Scientist: The target is TusB, a subunit of a sulfurtransferase complex from Simiduia, though the sequence may be only one domain of it. The binder is a 120-residue nanobody. Residue numbers simply count along each chain.
Target sequence: MTTLHIVSKSLANADVQIALVTAQKKDAIVLIGDAVYALFDKSTIETKAKIFALSPDLNARGLDISTDTIQTIVELVDYAGFVKLTESHHPIVSWY
Starting nanobody: QVQLQESGGGLVQAGGSLRLSCAASGSDFDEYTFGWYRQAPGKQRELLASINSVGYENYADSVKDRFTISRDNAKNTVYLQINSLKPEDTAVYYCNSRDFYVSPEPEEYWGQGTQVTVSS

Modelled complex:
């Protein structure tokens, strides 16, 4: 199973945390909207899955992770990369 | 485990071009982010360009007009096209691969490097 979790709400939310800790290595989590703020509170991030962040949403909020250690565990995606994630994972689950 | 082999370096006149290749073996190529770095003698190694698992490209400002990174997942190869070369581009060029996982700890691998020498 290769689930894509699309997260737009706080990672501190209990059901999002359950999804993070139960996710498998081939699963993916993409942070969009205000969820990109989680990159600045690493204590909410514990998962086996790959973490992606939508770069337009970081840019819209004036956020820059280029000097932060989080950049060693988070991949950026643009809209095209986001579409690729939705094409390569099943099922897709949204957390909003 | 990933093993990386760079090629395509050499001596070139200023204004010239080279295409560097990085062949990867021993892993799931599609899941890795690849980067090209360079290091001139006495200087720190600097990131030039990276391309992640979904094709997102990033470039250092100093080279974004002249360098292009690409990947060919069918050939397990990453490329760096380097154009309009200047003597200050003289360096050893390194390919790097890394995964992006919180747990277990991220893995990072380096090639041995390929020398690029730009003459005036």
């Amino acid at each position: 199973m290769t689930t894509l979790h699309i997260v737009s709400k706080s990672l501190a939310n209990a059901d999002v945390q359950i999804a993070l800790v139960t996710a498998q290595k081939k699963d993916a989590i993409v942070l969009i909207g205000d969820a990109v703020y989680a990159l600045f509170d690493k204590s909410t991030i514990e998962t086996k899955a790959k973490i992606f962040a939508l770069s337009p949403d970081l840019n819209a909020r004036g956020l820059d992770i280029s000097t932060d250690t989080i950049q060693t565990i988070v991949e950026l995606v643009d809209y095209a990369g986001f579409v690729k994630l939705t094409e390569s994972h099943h099922p897709i689950v949204s957390w909003y | 485990q990933v093993q990386l082999q760079e090629s395509g370096g050499g001596l070139v006149q200023a204004g010239g071009s080279l295409r560097l290749s990085c062949a990867a073996s021993g892993s799931d190529f599609d899941e890795y982010t690849f980067g090209w770095y360079r290091q001139a003698p006495g200087k720190q190694r600097e990131l030039l360009a990276s391309i992640n698992s979904v094709g997102y490209e990033n470039y250092a400002d100093s080279v974004k007009d002249r360098f292009t990174i690409s990947r060919d997942n069918a050939k397990n190869t990453v490329y760096l096209q380097i154009n309009s070369l200047k003597p200050e581009d003289t360096a050893v060029y390194y390919c790097n691969s890394r995964d992006f996982y919180v747990s277990p700890e991220p893995e990072e691998y380096w090639g041995q490097g390929t020398q690029v020498t730009v003459s005036s």
Where on TusB does the nanobody sit?

Colleague: On a patch that mixes greasy side chains, several lysines and the acidic E75. It takes in strand residues K50, F52, E75, L76 and V77, helix residues such as T72, I73, K84 and L85, and loop residues K25 and K26. From the binder's CDR1, E31 makes a salt bridge with K26 and T33 hydrogen-bonds to E75. In CDR2, N52 and S53 hydrogen-bond to L76's backbone and to E75, while V54 and Y56 pack on V77 and its surroundings. In CDR3, F100, Y101 and V102 cover I73, E75 and the lysines K25 and K50. The structures, and every gain, loss or tie we discuss, are computed rather than measured, so real binding remains unknown.

Scientist: Start with F100Y, in CDR3. How does this substitution alter the interaction with TusB?

Colleague: It is predicted to leave the interaction essentially unaltered, so the starting design remains the current lead. F100 packs on the target's T72, I73 and E75; Y100 keeps all three and adds Q71 and V74. The aromatic ring stays and only a hydroxyl is new, which probably explains the small effect.

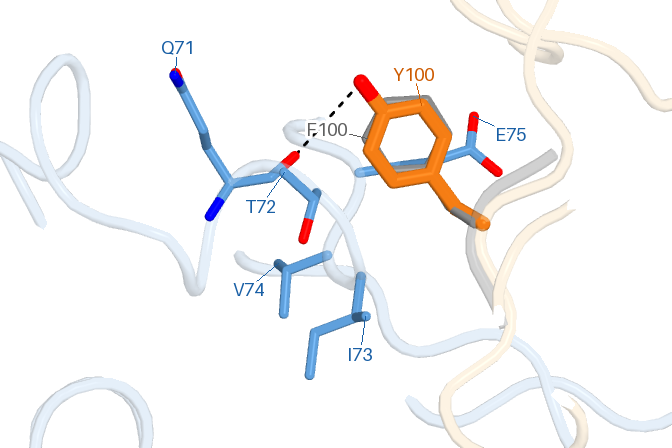
Close-up of F100Y, with the old side chain gray, the new one orange and target residues Q71, T72, I73, V74 and E75 blue. Only one of the repeated predictions is pictured each time, with dashes for its possible hydrogen bonds; the discussion ignores those that don't recur across predictions.

Scientist: Now T33H+Y101D+S103R, one substitution in CDR1 and two in CDR3. Stronger binder, weaker binder, or no change?

Colleague: Weaker binder, by prediction, so the lead stays. In the lead, T33 hydrogen-bonds to E75, Y101 packs on K25, A49 and K50, and S103 only grazes T47. The variant's own contacts can't be read, because the model doesn't place these side chains reliably. R103 may bring unwelcome positive charge towards the target's lysines, but three substitutions arrive together and none can be blamed alone.

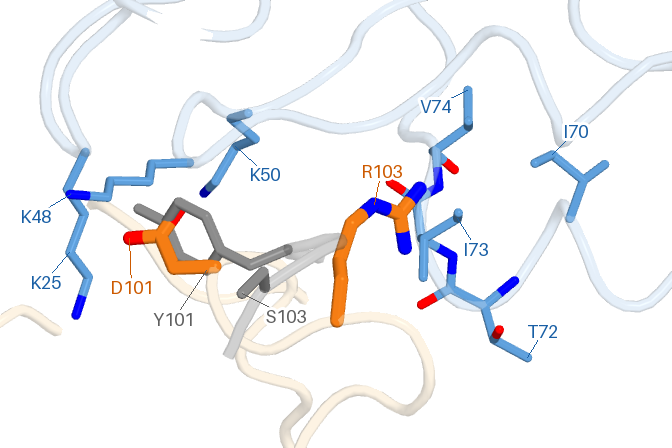
Close-up of Y101D and S103R, the variant laid onto the earlier design's pose, with target residues including K25, K48, K50 and I73.

Scientist: Back to position 100, with F100I. Does it leave the predicted affinity intact?

Colleague: No, predicted affinity increases, and by a large margin, so F100I becomes the current lead. I100 packs on I73, V74 and E75, dropping F100's contact with T72, and its backbone hydrogen-bonds to K50. Around it, D99 gains a salt bridge with K50, N52 packs on E75 and Y101 reaches K48. There are losses too: T33's hydrogen bond to E75, V54's packing on G81 and V102's on I73. A smaller, non-aromatic side chain probably suits this spot better than a ring.

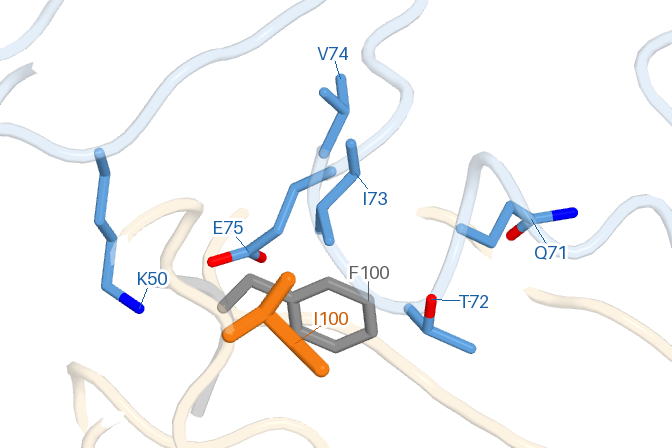
Close-up of F100I, with target residues K50, Q71, T72, I73, V74 and E75.

Scientist: On that lead, N58R+Y101E+V102I, spanning CDR2 and CDR3. Would the binder hold the target more firmly?

Colleague: No, the prediction is far less firmly, and the lead stays. R58 trades N58's hydrogen bond to Q71 for packing on Q71 and L76. E101 makes a salt bridge with K25 but gives up Y101's packing on K25, K48, A49 and K50. I102 keeps V102's contact with I51 and swaps I45 for I73. N52 also stops packing on E75. One salt bridge may not repay the lost aromatic packing, though this variant can't isolate that.

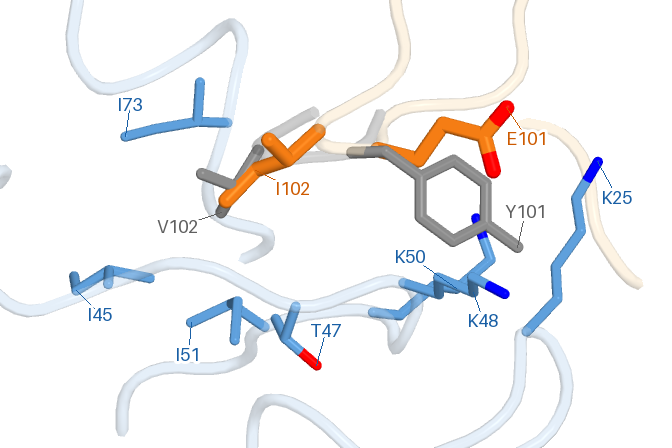
Close-up of Y101E and V102I, with target residues K25, I45, T47, K48, K50, I51 and I73.

Scientist: S53T+V102P, one in CDR2 and one in CDR3. Would this variant outcompete the current lead?

Colleague: Plausibly it would: it is predicted to be better, and it takes over as the lead. T53 keeps both of S53's hydrogen bonds to E75, one of them from the backbone, and also packs on that residue. P102 keeps V102's packing on I45 and I51 and adds T47. The extra packing may help, but the pair is tested together, so the credit can't be divided.

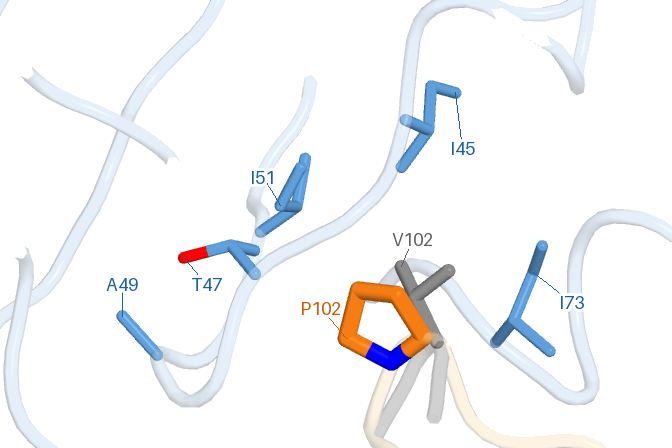
Close-up of V102P, with target residues I45, T47, A49, I51 and I73.

Scientist: P102R, on its own. A better or a worse binder?

Colleague: A far worse one, by prediction, so P102 is kept. The proline packs on I45, T47 and I51, whereas the arginine has no reliable placement. A positive charge probably fits poorly beside two isoleucines, with lysines close by.

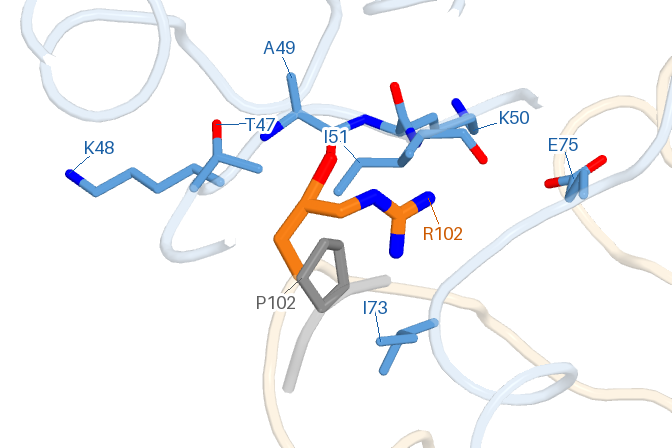
Close-up of P102R, with target residues T47, K48, A49, K50, I51, I73 and E75.

Scientist: G55D, in CDR2. What happens to the interaction?

Colleague: Its predicted strength is about unaltered, and the lead doesn't change. G55 has no lasting contact with the target, while D55 forms a salt bridge with K84. The opposite charges pair up as one would expect, yet the contacts don't explain why no gain follows.

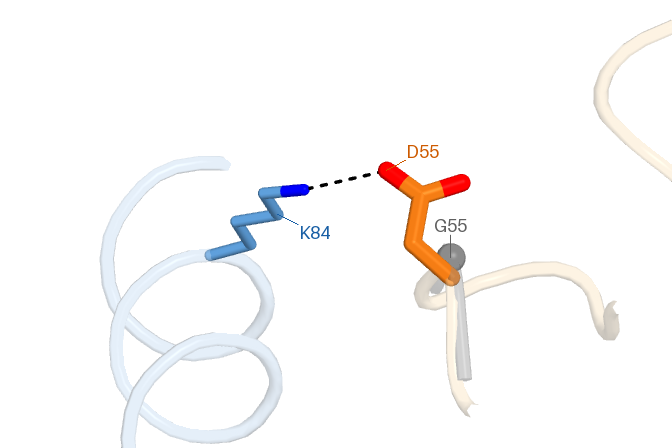
Close-up of G55D, with target residue K84.

Scientist: N52F, also in CDR2. Which bin: stronger, weaker, or no change?

Colleague: Weaker, and by a large predicted margin; the lead keeps N52. That asparagine's side chain hydrogen-bonds to L76's backbone, and it packs on E75. The phenylalanine packs on Q71, E75 and L76, but the hydrogen bond is gone. V54 gains a backbone hydrogen bond to K84, which doesn't rescue the variant. Greasy contact probably can't stand in for the polar one here.

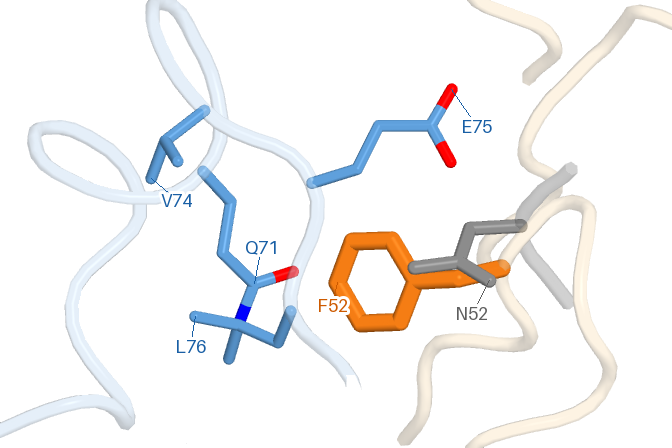
Close-up of N52F, with target residues Q71, V74, E75 and L76.

Scientist: V54P+Y56R+P102L, two in CDR2 and one in CDR3. Is affinity intact?

Colleague: No, predicted affinity drops sharply, and the lead stands. In the lead, V54 packs on the target's F52, V77 and L85, Y56 on S55, L76, V77 and D78, and P102 on I45, T47 and I51. None of the replacements is placed with confidence. Swapping Y56's ring for a charged arginine may well hurt, but the three changes can't be separated.

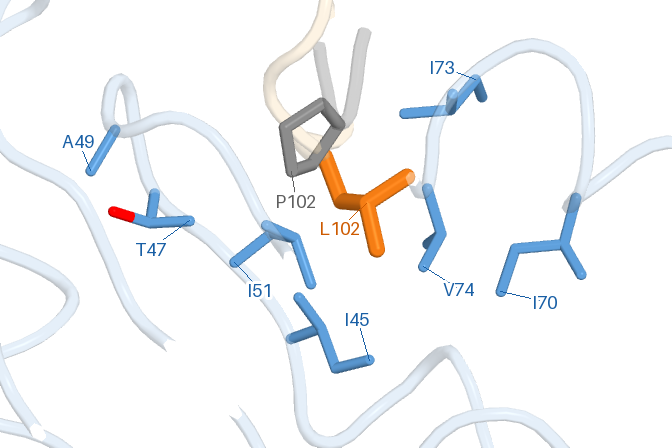
Close-up of P102L, with target residues including I45, T47, I51 and I73.

Scientist: N58L, by itself. Does the binder hold on more firmly?

Colleague: No, about as firmly as before, according to the prediction, so N58 stays. N58 merely brushes Q71 in this lead, while L58 packs on L76. That looks like a modest improvement in contact, and nothing in the model shows why it brings no benefit.

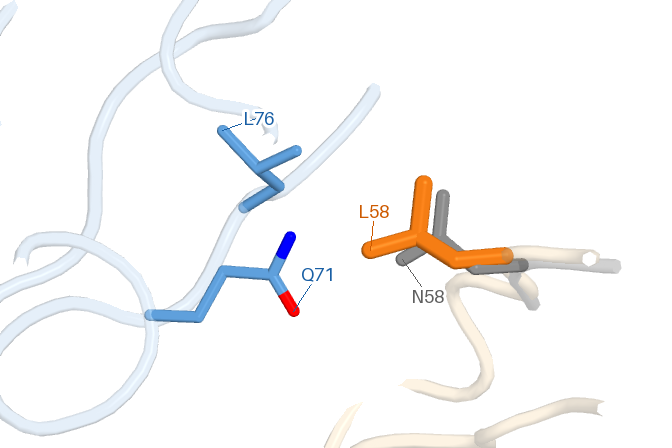
Close-up of N58L, with target residues Q71 and L76.

Scientist: P102T, another single substitution in CDR3. Would it beat the lead?

Colleague: Plausibly it would lose, and the predicted gap is large. The lead is unchanged. P102's packing on I45, T47 and I51 disappears, and T102 finds no lasting contact in its place. Threonine is more polar, which probably makes it a poorer partner for the isoleucines.

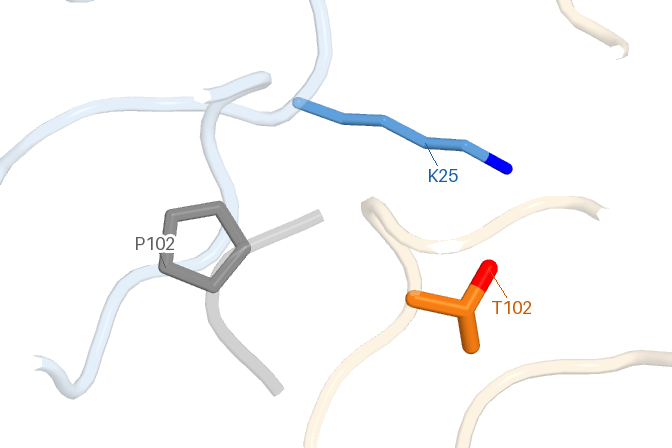
Close-up of P102T, the old binder laid onto the new pose, with target residue K25.

Scientist: N52L, in CDR2. Better or worse?

Colleague: Much worse, by prediction, so N52 remains. The leucine isn't placed reliably. Like phenylalanine, it has no polar group to replace the hydrogen bond from N52's side chain to L76's backbone, which is a likely reason for the loss.

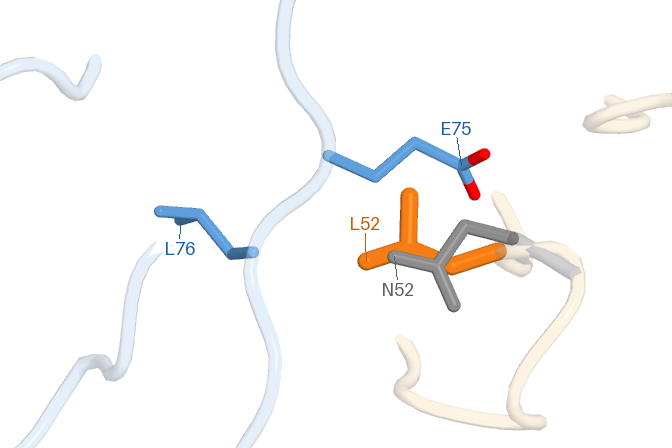
Close-up of N52L, the variant laid onto the earlier design's pose, with target residues E75 and L76.

Scientist: T53V+I100P+Y101F, across CDR2 and CDR3. How does the interaction respond?

Colleague: It is predicted to be greatly diminished, and the lead holds. V53 loses T53's contacts with E75 and packs on the target's F52 instead. P100 keeps only E75, losing I73, V74 and the backbone hydrogen bond to K50. F101 keeps only K50. Elsewhere, E31 loses its backbone hydrogen bond to K50, N52 its packing on E75 and P102 its contact with I45; V54 regains G81. Valine can't make threonine's side-chain hydrogen bond, but with losses this widespread no one change can be blamed.

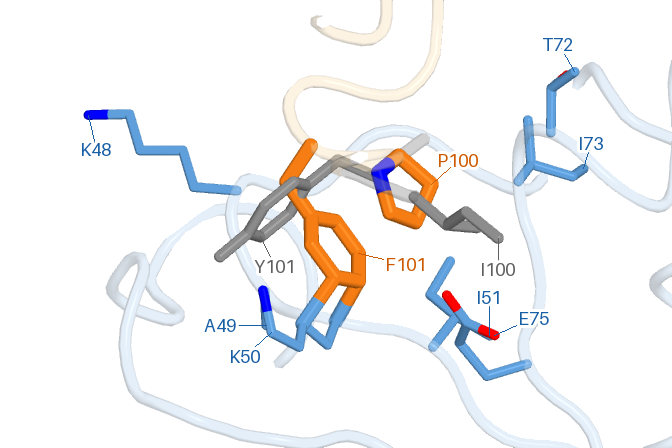
Close-up of I100P and Y101F, with target residues K48, A49, K50, I51, T72, I73 and E75.

Scientist: I100F, which puts the original residue back. Stronger, weaker, or no change?

Colleague: Far weaker, by prediction, so I100 stays. F100 packs on T72, I73 and E75, but V74 and the backbone hydrogen bond to K50 are lost. T53 also stops packing on E75, and V54 on the target's F52. This agrees with F100I: the ring is probably too bulky for this spot.

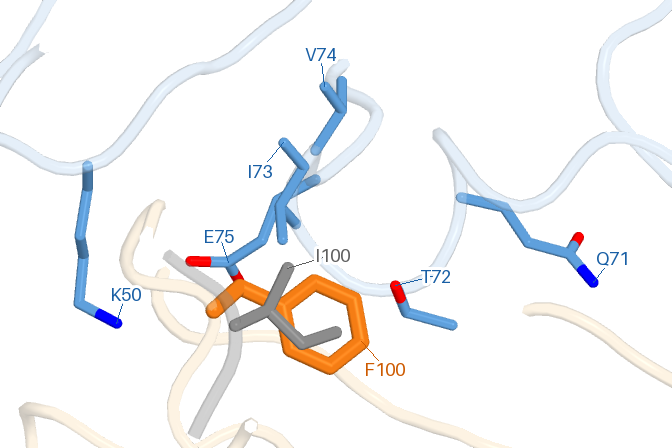
Close-up of I100F, with target residues K50, Q71, T72, I73, V74 and E75.

Scientist: S103D+P104E, further along CDR3. Does affinity stay intact?

Colleague: Yes, predicted affinity is about intact, and the lead is unchanged. Neither S103 nor P104 has a lasting contact. D103 packs on T47, E104 just grazes K25, and I100 adds T72. Acidic residues near lysines are reasonable chemistry, but contacts this light probably add little.

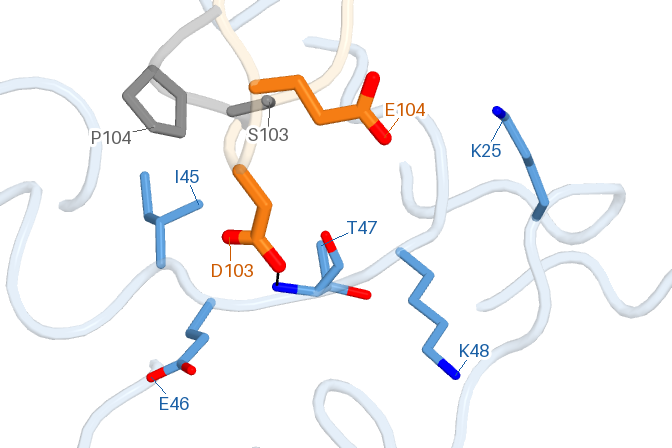
Close-up of S103D and P104E, with target residues K25, I45, E46, T47 and K48.

Scientist: G55D+E57T+S103D, two in CDR2 and one in CDR3. A firmer hold?

Colleague: Yes, a firmer one is predicted, and this variant becomes the lead. D55 again makes the salt bridge with K84. T57, like E57, has no lasting contact, and D103 scarcely meets T47. G55D alone is about even, as is S103D alongside P104E, and E57T is never tested alone. The contacts don't show where the gain comes from.

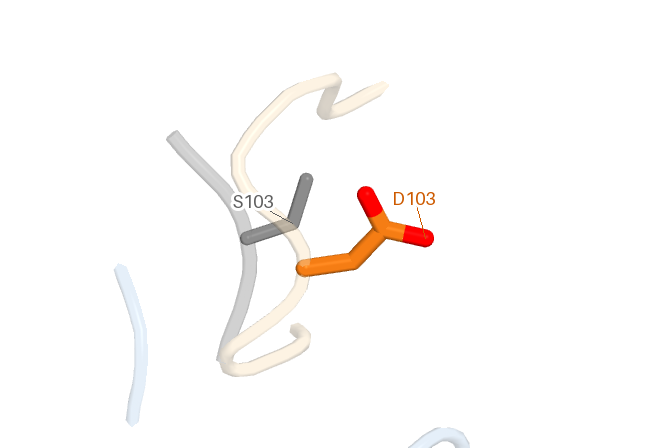
Close-up of S103D, with no target residue close enough to be drawn.

Scientist: N52Y+T53I+Y101S, again across both loops. Would it outcompete the lead?

Colleague: Plausibly it would lose, by a wide predicted margin, so the lead stays. At stake are N52's hydrogen bond to L76's backbone, T53's hydrogen bonds to E75 and Y101's packing on K25, K48, A49 and K50. The new side chains have no reliable placement. Serine is too small to replace tyrosine's packing, which may contribute, but the blame can't be shared out.

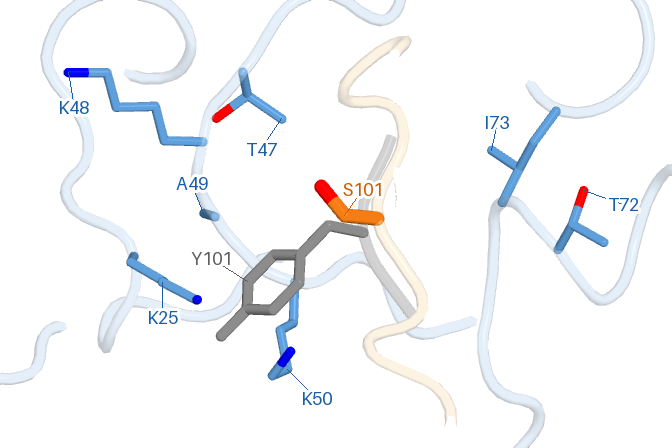
Close-up of Y101S, with target residues including K25, K48, A49, K50 and I73.

Scientist: Which design ends up best?

Colleague: The one carrying F100I, S53T, V102P, G55D, E57T and S103D. It is predicted to be far better than the starting nanobody, with a confidently modelled interface.
Best design: QVQLQESGGGLVQAGGSLRLSCAASGSDFDEYTFGWYRQAPGKQRELLASINTVDYTNYADSVKDRFTISRDNAKNTVYLQINSLKPEDTAVYYCNSRDIYPDPEPEEYWGQGTQVTVSS

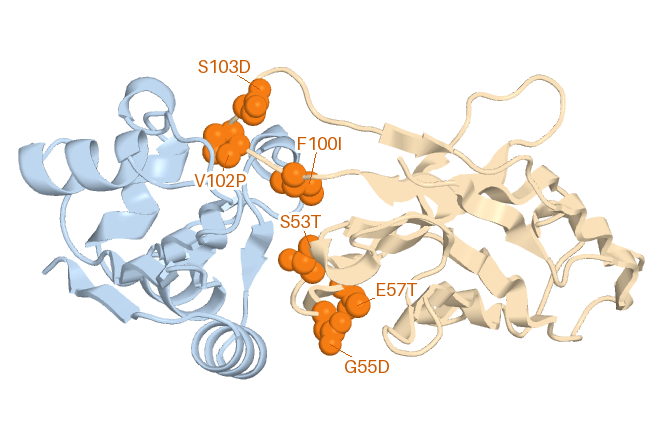
The whole final complex, target pale blue and binder pale orange, with side chains that differ from the start as orange spheres.

Scientist: So what does TusB want from a binder here?

Colleague: The predictions favor a few specific side chains. Position 100 wants isoleucine, packing on I73, V74 and E75; going from phenylalanine to isoleucine helps greatly, and going back hurts as much. Position 102 favors proline against I45, T47 and I51, since arginine and threonine each fail there alone. Position 52 needs asparagine's polar side chain for L76's backbone; phenylalanine and leucine each fail alone.

Other lessons are less certain, because the substitutions come in groups. Threonine at 53 looks right for E75, and greasy replacements appear only in losing variants. Keeping V54 and Y56 on the patch around V77, and Y101 over K25, K48, A49 and K50, also looks wise. An aspartate at 55 can pair with K84, but shows no benefit alone. Position 58 tolerates leucine.

As for what to avoid, keep arginine away from 102, and don't trade N52's hydrogen bond for greasy bulk. Don't count on a new salt bridge or an extra contact to bring a gain by itself, either.